The target is galactoside O-acetyltransferase from the unclassified candidate division KSB1, possibly just one domain of it.

Target sequence: MFDKIKKYFSLFFSGIFWFQLKQIIALFFTDNLWGIKNLGGRGKGVVVRPSAKLAYSHNIFLGDNVHIQRDCYVWAGKNSTITIGANTMLSPGVFIISDNHSVKKNQLIRLQEGAEKDIVIGEDVWLGAYAIILPGVHIGDGAVIGAGAIVTRDVEPYAIVAGNPARKISERS

Starting minibinder: SLEKEIMKAVLRALYRAFRRAAGGEFSEDDMKEAFKENVSEAFRRVHGELGEPLIEILEEAMQ

Predicted structure:
Amino acid sequence: MFDKIKKYFSLFFSGIFWFQLKQIIALFFTDNLWGIKNLGGRGKGVVVRPSAKLAYSHNIFLGDNVHIQRDCYVWAGKNSTITIGANTMLSPGVFIISDNHSVKKNQLIRLQEGAEKDIVIGEDVWLGAYAIILPGVHIGDGAVIGAGAIVTRDVEPYAIVAGNPARKISERS
Amino acid sequence: SLEKEIMKAVLRALYRAFRRAAGGEFSEDDMKEAFKENVSEAFRRVHGELGEPLIEILEEAMQ
């Protein structure tokens, strides 16, 4: 017990620990706190949990009472937007990405751009835990996205979809 | 121990600076959770695993 605490004490005052902590805290401020402050639009009552990450947040627009839970990643692009309507809930671990690369075979993928597509999520949508929403998807008002669903196509209003790729399994009534 | 108390005191001071820099955007509970996770990750990067004594120190510092 004394040996473990003395080891932690030594590490706690090491240069490498403080270097790592500085970088981690900087990422929290850039990916979460600055992401929230630089939102392109933020309605009243928006909640973004501290472990959520927002990329290109000047291209992210959140309606009133949107809730973004722990470990969500909302990744807009330089040339694409993500719009989330009022009262929509992102359960933990939801991943929304509008950024993308072209994949033409005559050029390295990392050097290709231009495949970004806007994402529009309606009002009163429930995105289940660890759902993934791909570029260009439009989700209609009142839809429910099942946990772990991979949404590659538009979802009609009030539809309940699940699976990979997500398919309609029911509808709200 | 003295080492444990020193670490807790430094963590509390660092947390106060961390919360001040965040400008009141989050609740106290959310800020404490974020801070603990940031410190925990820094330890994981340099040590590999978090032992129970370190977890306990973090929890006590944030009480």
């Amino acid at each position: 017990m004394f040996d473990k605490i003395k080891k932690y004490f030594s590490l706690f005052f090491s240069g490498i620990f403080w270097f790592q902590l500085k970088q981690i805290i900087a990422l929290f401020f850039t990916d979460n706190l600055w992401g929230i402050k630089n939102l392109g639009g933020r309605g009243k009552g928006v909640v973004v949990r501290p472990s959520a990450k927002l990329a290109y947040s000047h291209n992210i627009f959140l309606g009133d009472n949107v809730h973004i839970q722990r470990d969500c990643y909302v990744w807009a692009g330089k040339n694409s937007t993500i719009t989330i309507g009022a009262n929509t809930m992102l359960s933990p671990g939801v991943f929304i990405i509008s950024d993308n690369h072209s994949v033409k075979k005559n050029q390295l993928i990392r050097l290709q751009e231009g495949a970004e597509k806007d994402i529009v999520i309606g009002e009163d949508v429930w995105l289940g835990a660890y759902a993934i929403i791909l570029p260009g998807v439009h989700i209609g008002d009142g839809a429910v996205i099942g946990a772990g669903a991979i949404v590659t196509r538009d979802v009609e209003p009030y539809a309940i979809v699940a699976g990979n790729p997500a398919r309609k399994i029911s509808e709200r009534s | 121990s003295l080492e444990k108390e020193i670490m807790k005191a430094v963590l509390r001071a660092l947390y106060r600076a961390f919360r001040r820099a965040a400008g009141g955007e989050f609740s106290e509970d959310d800020m404490k959770e974020a801070f603990k996770e940031n410190v925990s990750e820094a330890f994981r990067r340099v040590h590999g695993e978090l032992g129970e004594p370190l977890i306990e120190i973090l929890e006590e510092a944030m009480q």

Every structure and binding outcome here is a prediction, and nothing has been measured.

## Mutant 1: M7Y

Problem: What does an aromatic ring do at position 7 of the binder's first helix?

Solution: M7Y is disfavored by the calculation. Tyrosine meets the target's F9 and F12, as methionine does, but binder I6 loses target F9 and F13, and binder V10 loses target W18. The rigid ring may unsettle its neighbors.

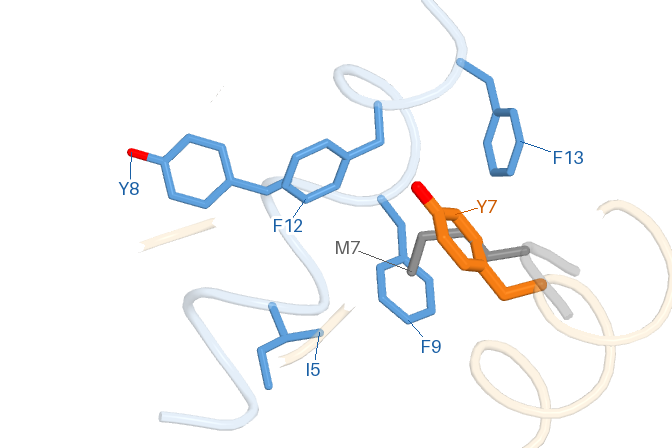
M7Y near target Y8, F9 and F12, with the old side chain gray, the new one orange and target residues blue. Dashes in these pictures mark polar contacts in a single prediction; the text goes by what most predictions agree on, which may be fewer bonds.

## Mutant 2: D30Y+Q63S

Problem: What if the binder's second helix trades an acid for tyrosine, and its last residue becomes serine?

Solution: The calculation strongly favors D30Y+Q63S, which becomes the running best. D30 forms a salt bridge with target R49. Y30 instead lies against target R49 and P50 and hydrogen-bonds to the target's N32 and V48 backbone. Position 63 has no steady contact either way, so the tyrosine's mix of broad ring and polar tip is the likelier cause, though it is not tested alone.

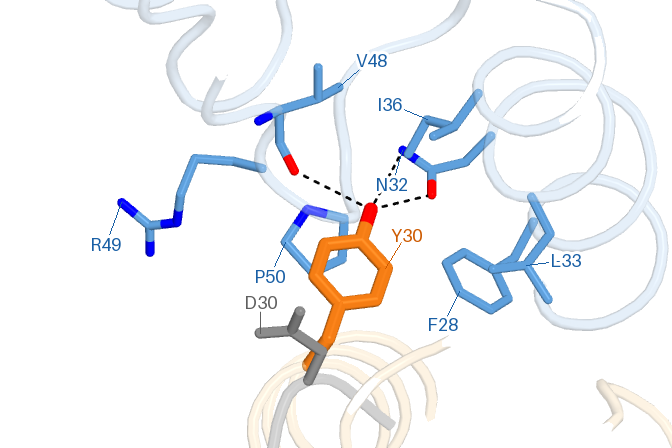
D30Y near target N32, V48, R49 and P50, with the old binder overlaid on the new pose.

## Mutant 3: E25D

Problem: Does the length of the acid in the binder's first loop matter?

Solution: E25D leaves the calculation about level and is not kept. Glutamate rests against target K37, while aspartate forms a salt bridge with it, perhaps too exposed to water to add much.

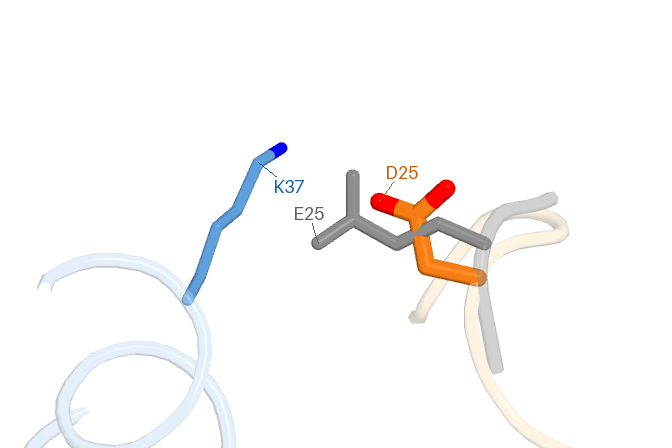
E25D beside target K37.

## Mutant 4: L14R+E49R

Problem: How do arginines fare at binder positions 14 and 49?

Solution: L14R+E49R is strongly disfavored. Binder R14 still touches target W18, but brings a charge to a spot that held greasy leucine, a plausible cost. Binder position 49 has no steady contact before or after. Elsewhere, binder Y30 loses target R49 and binder N38 loses target F28.

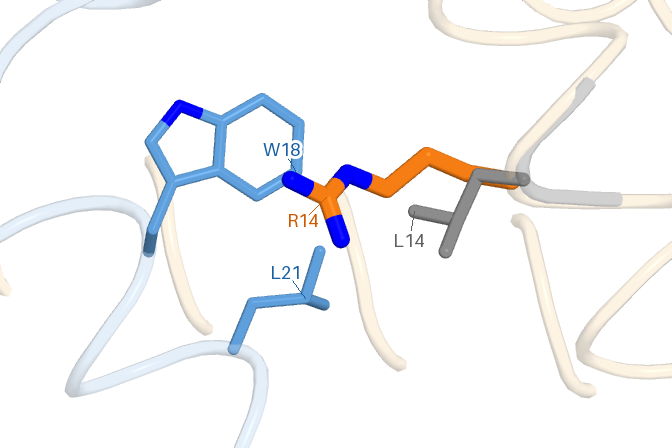
L14R with target W18 and L21.

## Mutant 5: E37I

Problem: What happens when glutamate becomes isoleucine in the binder's second helix?

Solution: E37I is favored and joins D30Y and Q63S in the running best. Glutamate only grazes target R49, P50 and S51, and isoleucine only grazes the last two. The contacts do not explain the gain.

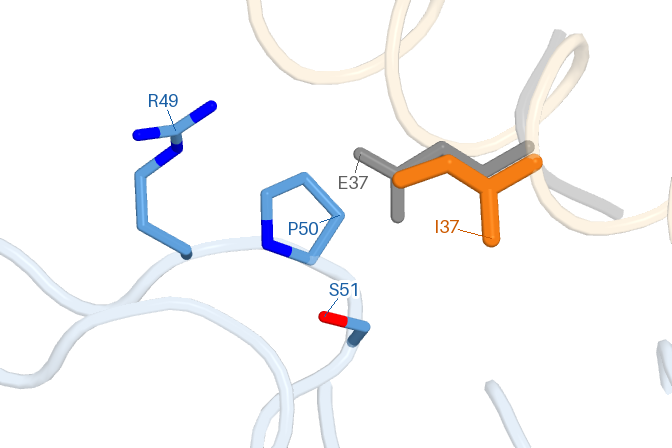
E37I near target R49, P50 and S51.

## Mutant 6: F26I+E41R

Problem: What comes of a smaller loop residue plus a charge reversal in the second helix?

Solution: The calculation strongly disfavors F26I+E41R. F26 spans target L33 and I36, whereas isoleucine reaches only L33. Binder R41 merely brushes target I24, which glutamate lies against. Binder Y30 also loses its hydrogen bonds, so the phenylalanine may help position it, although either replacement could be responsible.

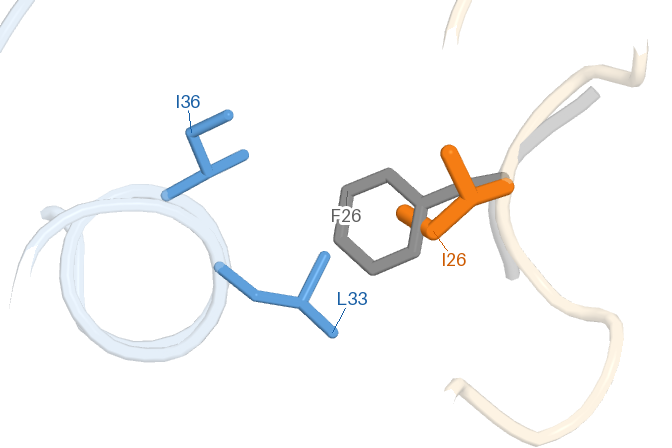
F26I beside target L33 and I36.

## Mutant 7: F18M

Problem: Does position 18 in the binder's first helix need a ring?

Solution: F18M makes little difference to the calculation, and the running best stands. Methionine gives up target F28 but keeps I25 and F29, so a long hydrophobic side chain appears sufficient.

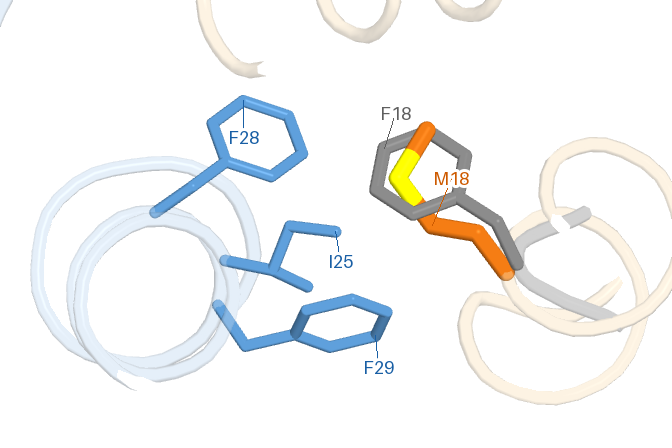
F18M with target I25, F28 and F29.

## Mutant 8: N38S+F43M

Problem: How does the second helix respond to a shorter polar residue and a more flexible hydrophobic one?

Solution: N38S+F43M is disfavored. Asparagine nestles against target I24, I25 and F28, a patch that serine scarcely reaches. M43 keeps phenylalanine's target partners, F12 and F17, and adds Y8 and L11. Lost packing at 38 may outweigh that gain, but the effects are not separated.

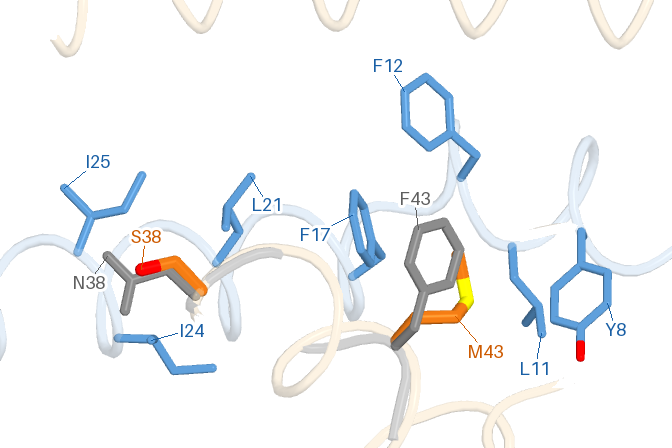
F43M and N38S with target Y8, L11, F12, F17, L21, I24 and I25.

## Mutant 9: F18A

Problem: What if binder position 18 shrinks to a methyl group?

Solution: F18A is heavily disfavored by the calculation. Alanine loses target I25 and F28 and hardly reaches F29. Since methionine is tolerated, the likely problem is missing hydrophobic bulk.

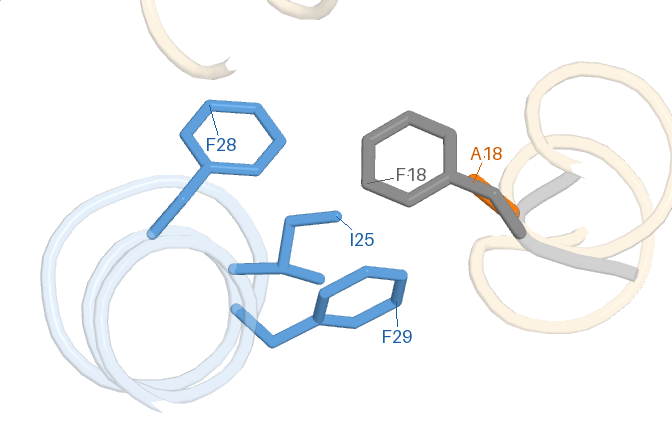
F18A with target I25, F28 and F29.

## Mutant 10: I6E+N38M

Problem: What follows from making binder position 6 acidic and position 38 hydrophobic?

Solution: The calculation disfavors I6E+N38M. M38 retains asparagine's contacts with target I24, I25 and F28. E6 keeps target F9 but loses F13, and a charge beside these rings is a plausible, unproven cause.

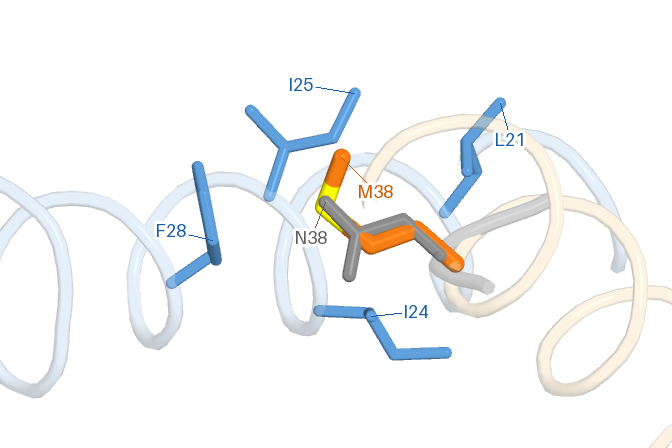
N38M near target I24, I25 and F28.

## Mutant 11: Y30T+N38D

Problem: How do threonine at 30 and aspartate at 38 suit the second helix?

Solution: Y30T+N38D is strongly disfavored. Threonine keeps only target P50, giving up R49 and the tyrosine's hydrogen bonds. Binder D38 loses target F28 and sets a charge against I24 and I25. Both could contribute.

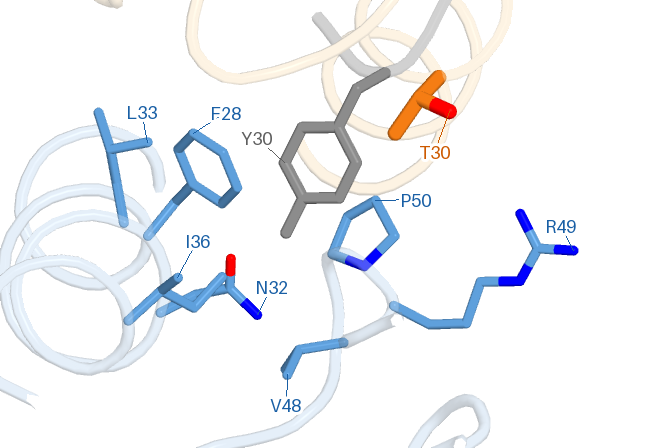
Y30T near target N32, V48, R49 and P50.

## Mutant 12: E33R

Problem: What does reversing the charge at binder position 33 do?

Solution: The calculation is essentially indifferent to E33R, which is not kept. Glutamate touches target P50 and forms a salt bridge with target R49, while arginine puts like charges close together. That ion pair may be worth little, or a new hydrogen bond from binder H47 to the target's L11 backbone may compensate.

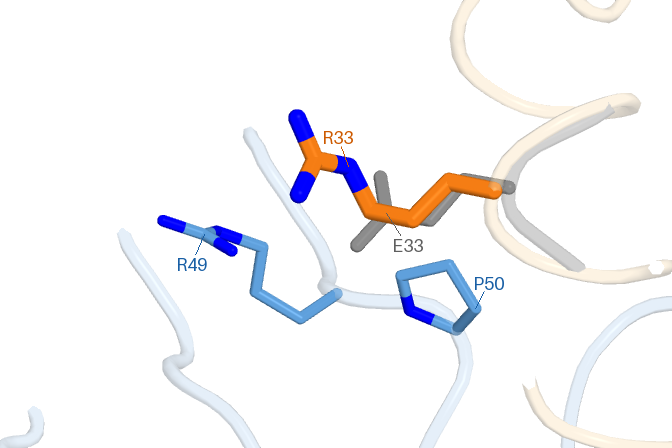
E33R beside target R49 and P50.

## Mutant 13: M7V+N38R

Problem: What about a shorter side chain at binder position 7 and a longer one at 38?

Solution: M7V+N38R is sharply disfavored. Valine keeps target F9 and F12 but loses Y8. Arginine trades target I25 for L27 and hydrogen-bonds to target N32, while binder Y30 loses the target's R49 and V48 backbone. Arginine may intrude on the tyrosine's site, though valine could share the blame.

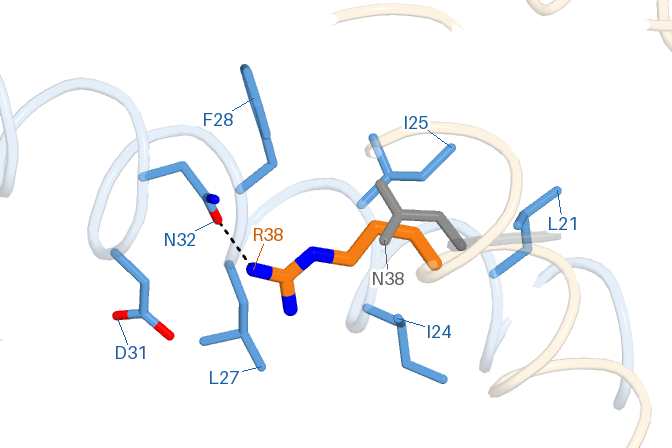
N38R near target I24, L27, F28 and N32.

## Mutant 14: A34I

Problem: How does added bulk play out at position 34 of the second helix?

Solution: The calculation strongly disfavors A34I. Isoleucine touches target F28 and P50, just as alanine does, but binder Y30 loses target R49 and its hydrogen bond to N32. The larger residue probably crowds a snug spot one turn from the tyrosine.

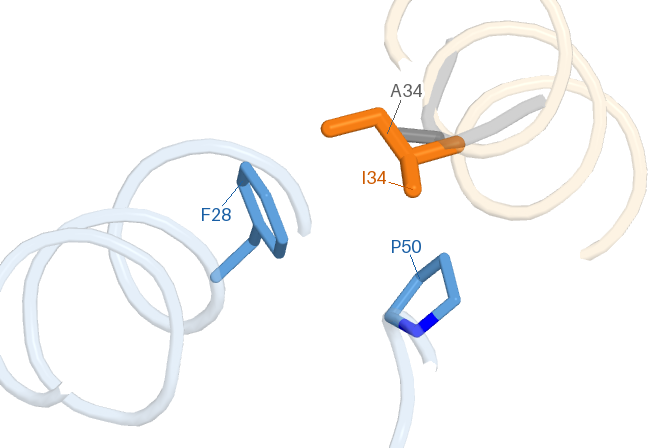
A34I with target F28 and P50.

## Mutant 15: E3L+F43R

Problem: What if the first helix loses a charge and the second gains one?

Solution: E3L+F43R is strongly disfavored, and no reliable bound structure emerges. In the running best, E3 touches target F9, and F43 sits against target F12 and F17. Burying arginine among those rings seems the likelier cost, but the new contacts cannot be read.

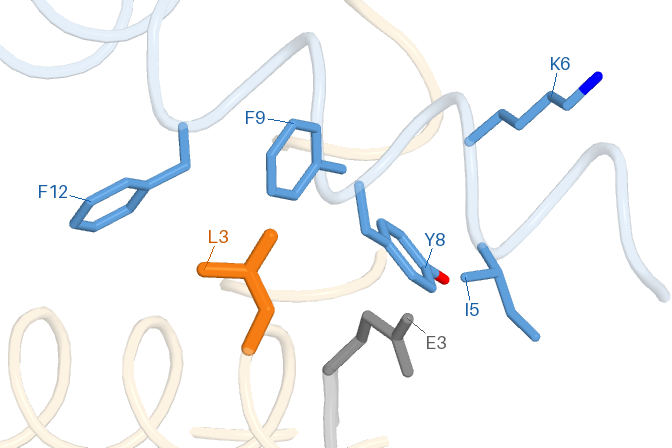
E3L near target I5, K6, Y8, F9 and F12.

## Mutant 16: E25D+N38Q

Problem: What happens when binder residue 25 loses a carbon and residue 38 gains one?

Solution: E25D+N38Q is disfavored. D25 still touches target K37, and Q38 keeps target I24, I25 and F28. E25D alone was neutral on an earlier running best, which points toward glutamine, though its own contacts offer no reason.

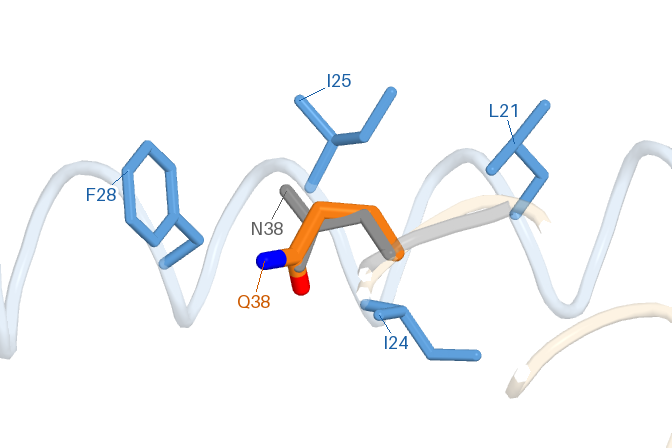
N38Q near target I24, I25 and F28.

## Mutant 17: K4L+E25L

Problem: How do leucines fare in place of two charged binder residues?

Solution: The calculation disfavors K4L+E25L. Leucine at 4 loses lysine's contact with target I5. L25 still meets target K37 but cannot complement its charge. Binder H47 and P53 also lose target Y8, and neither replacement can be singled out.

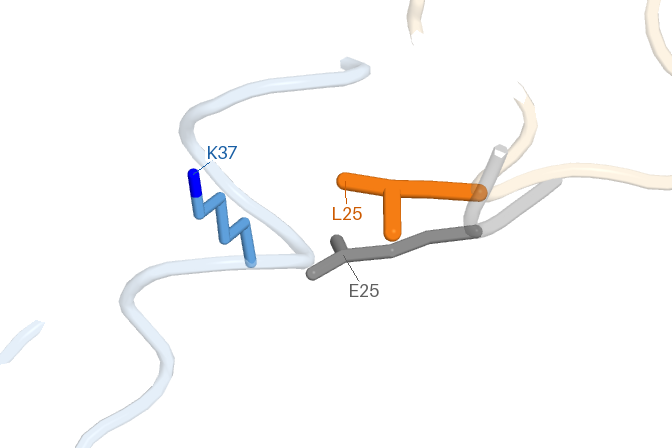
E25L beside target K37.

## What this target wants

The best design overall carries D30Y+E37I+Q63S. The calculation strongly favors it over the start and predicts its interface with confidence.

Final sequence: SLEKEIMKAVLRALYRAFRRAAGGEFSEDYMKEAFKINVSEAFRRVHGELGEPLIEILEEAMS

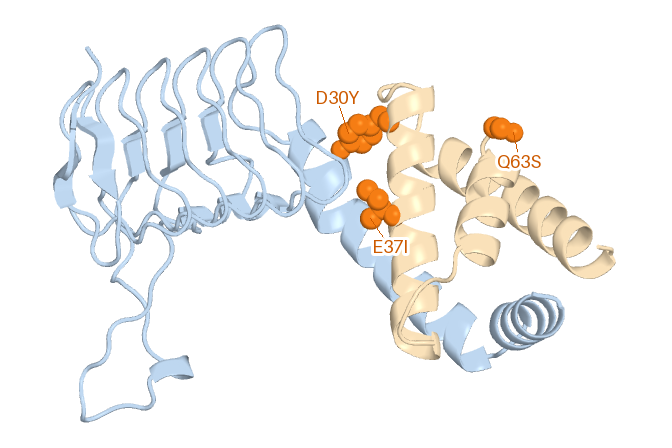
The final complex, with the target pale blue, the binder pale orange and the changed side chains as orange spheres.

The predictions favor hydrophobic cover for the target's aromatic-rich helices. Binder I6, M7, V10, L11, L14 and F43 cover target F9, F12, F13, F17 and W18. Binder position 18 needs bulk against target I25 and F29, from phenylalanine or methionine, and binder F26 reaches target L33 and I36.

In the second helix, they favor tyrosine at 30, hydrogen-bonded to the target's N32 and V48 backbone, with a small alanine at 34 and isoleucine over glutamate at 37. Asparagine is the safest choice at 38, although its alternatives appear only alongside other replacements.

Salt bridges at binder positions 25 and 33 seem to count for little. The predictions argue against tyrosine at 7, alanine at 18 and isoleucine at 34. On the less direct evidence of paired replacements, they also discourage charges at 6, 14, 38 and 43, and changes that loosen Y30.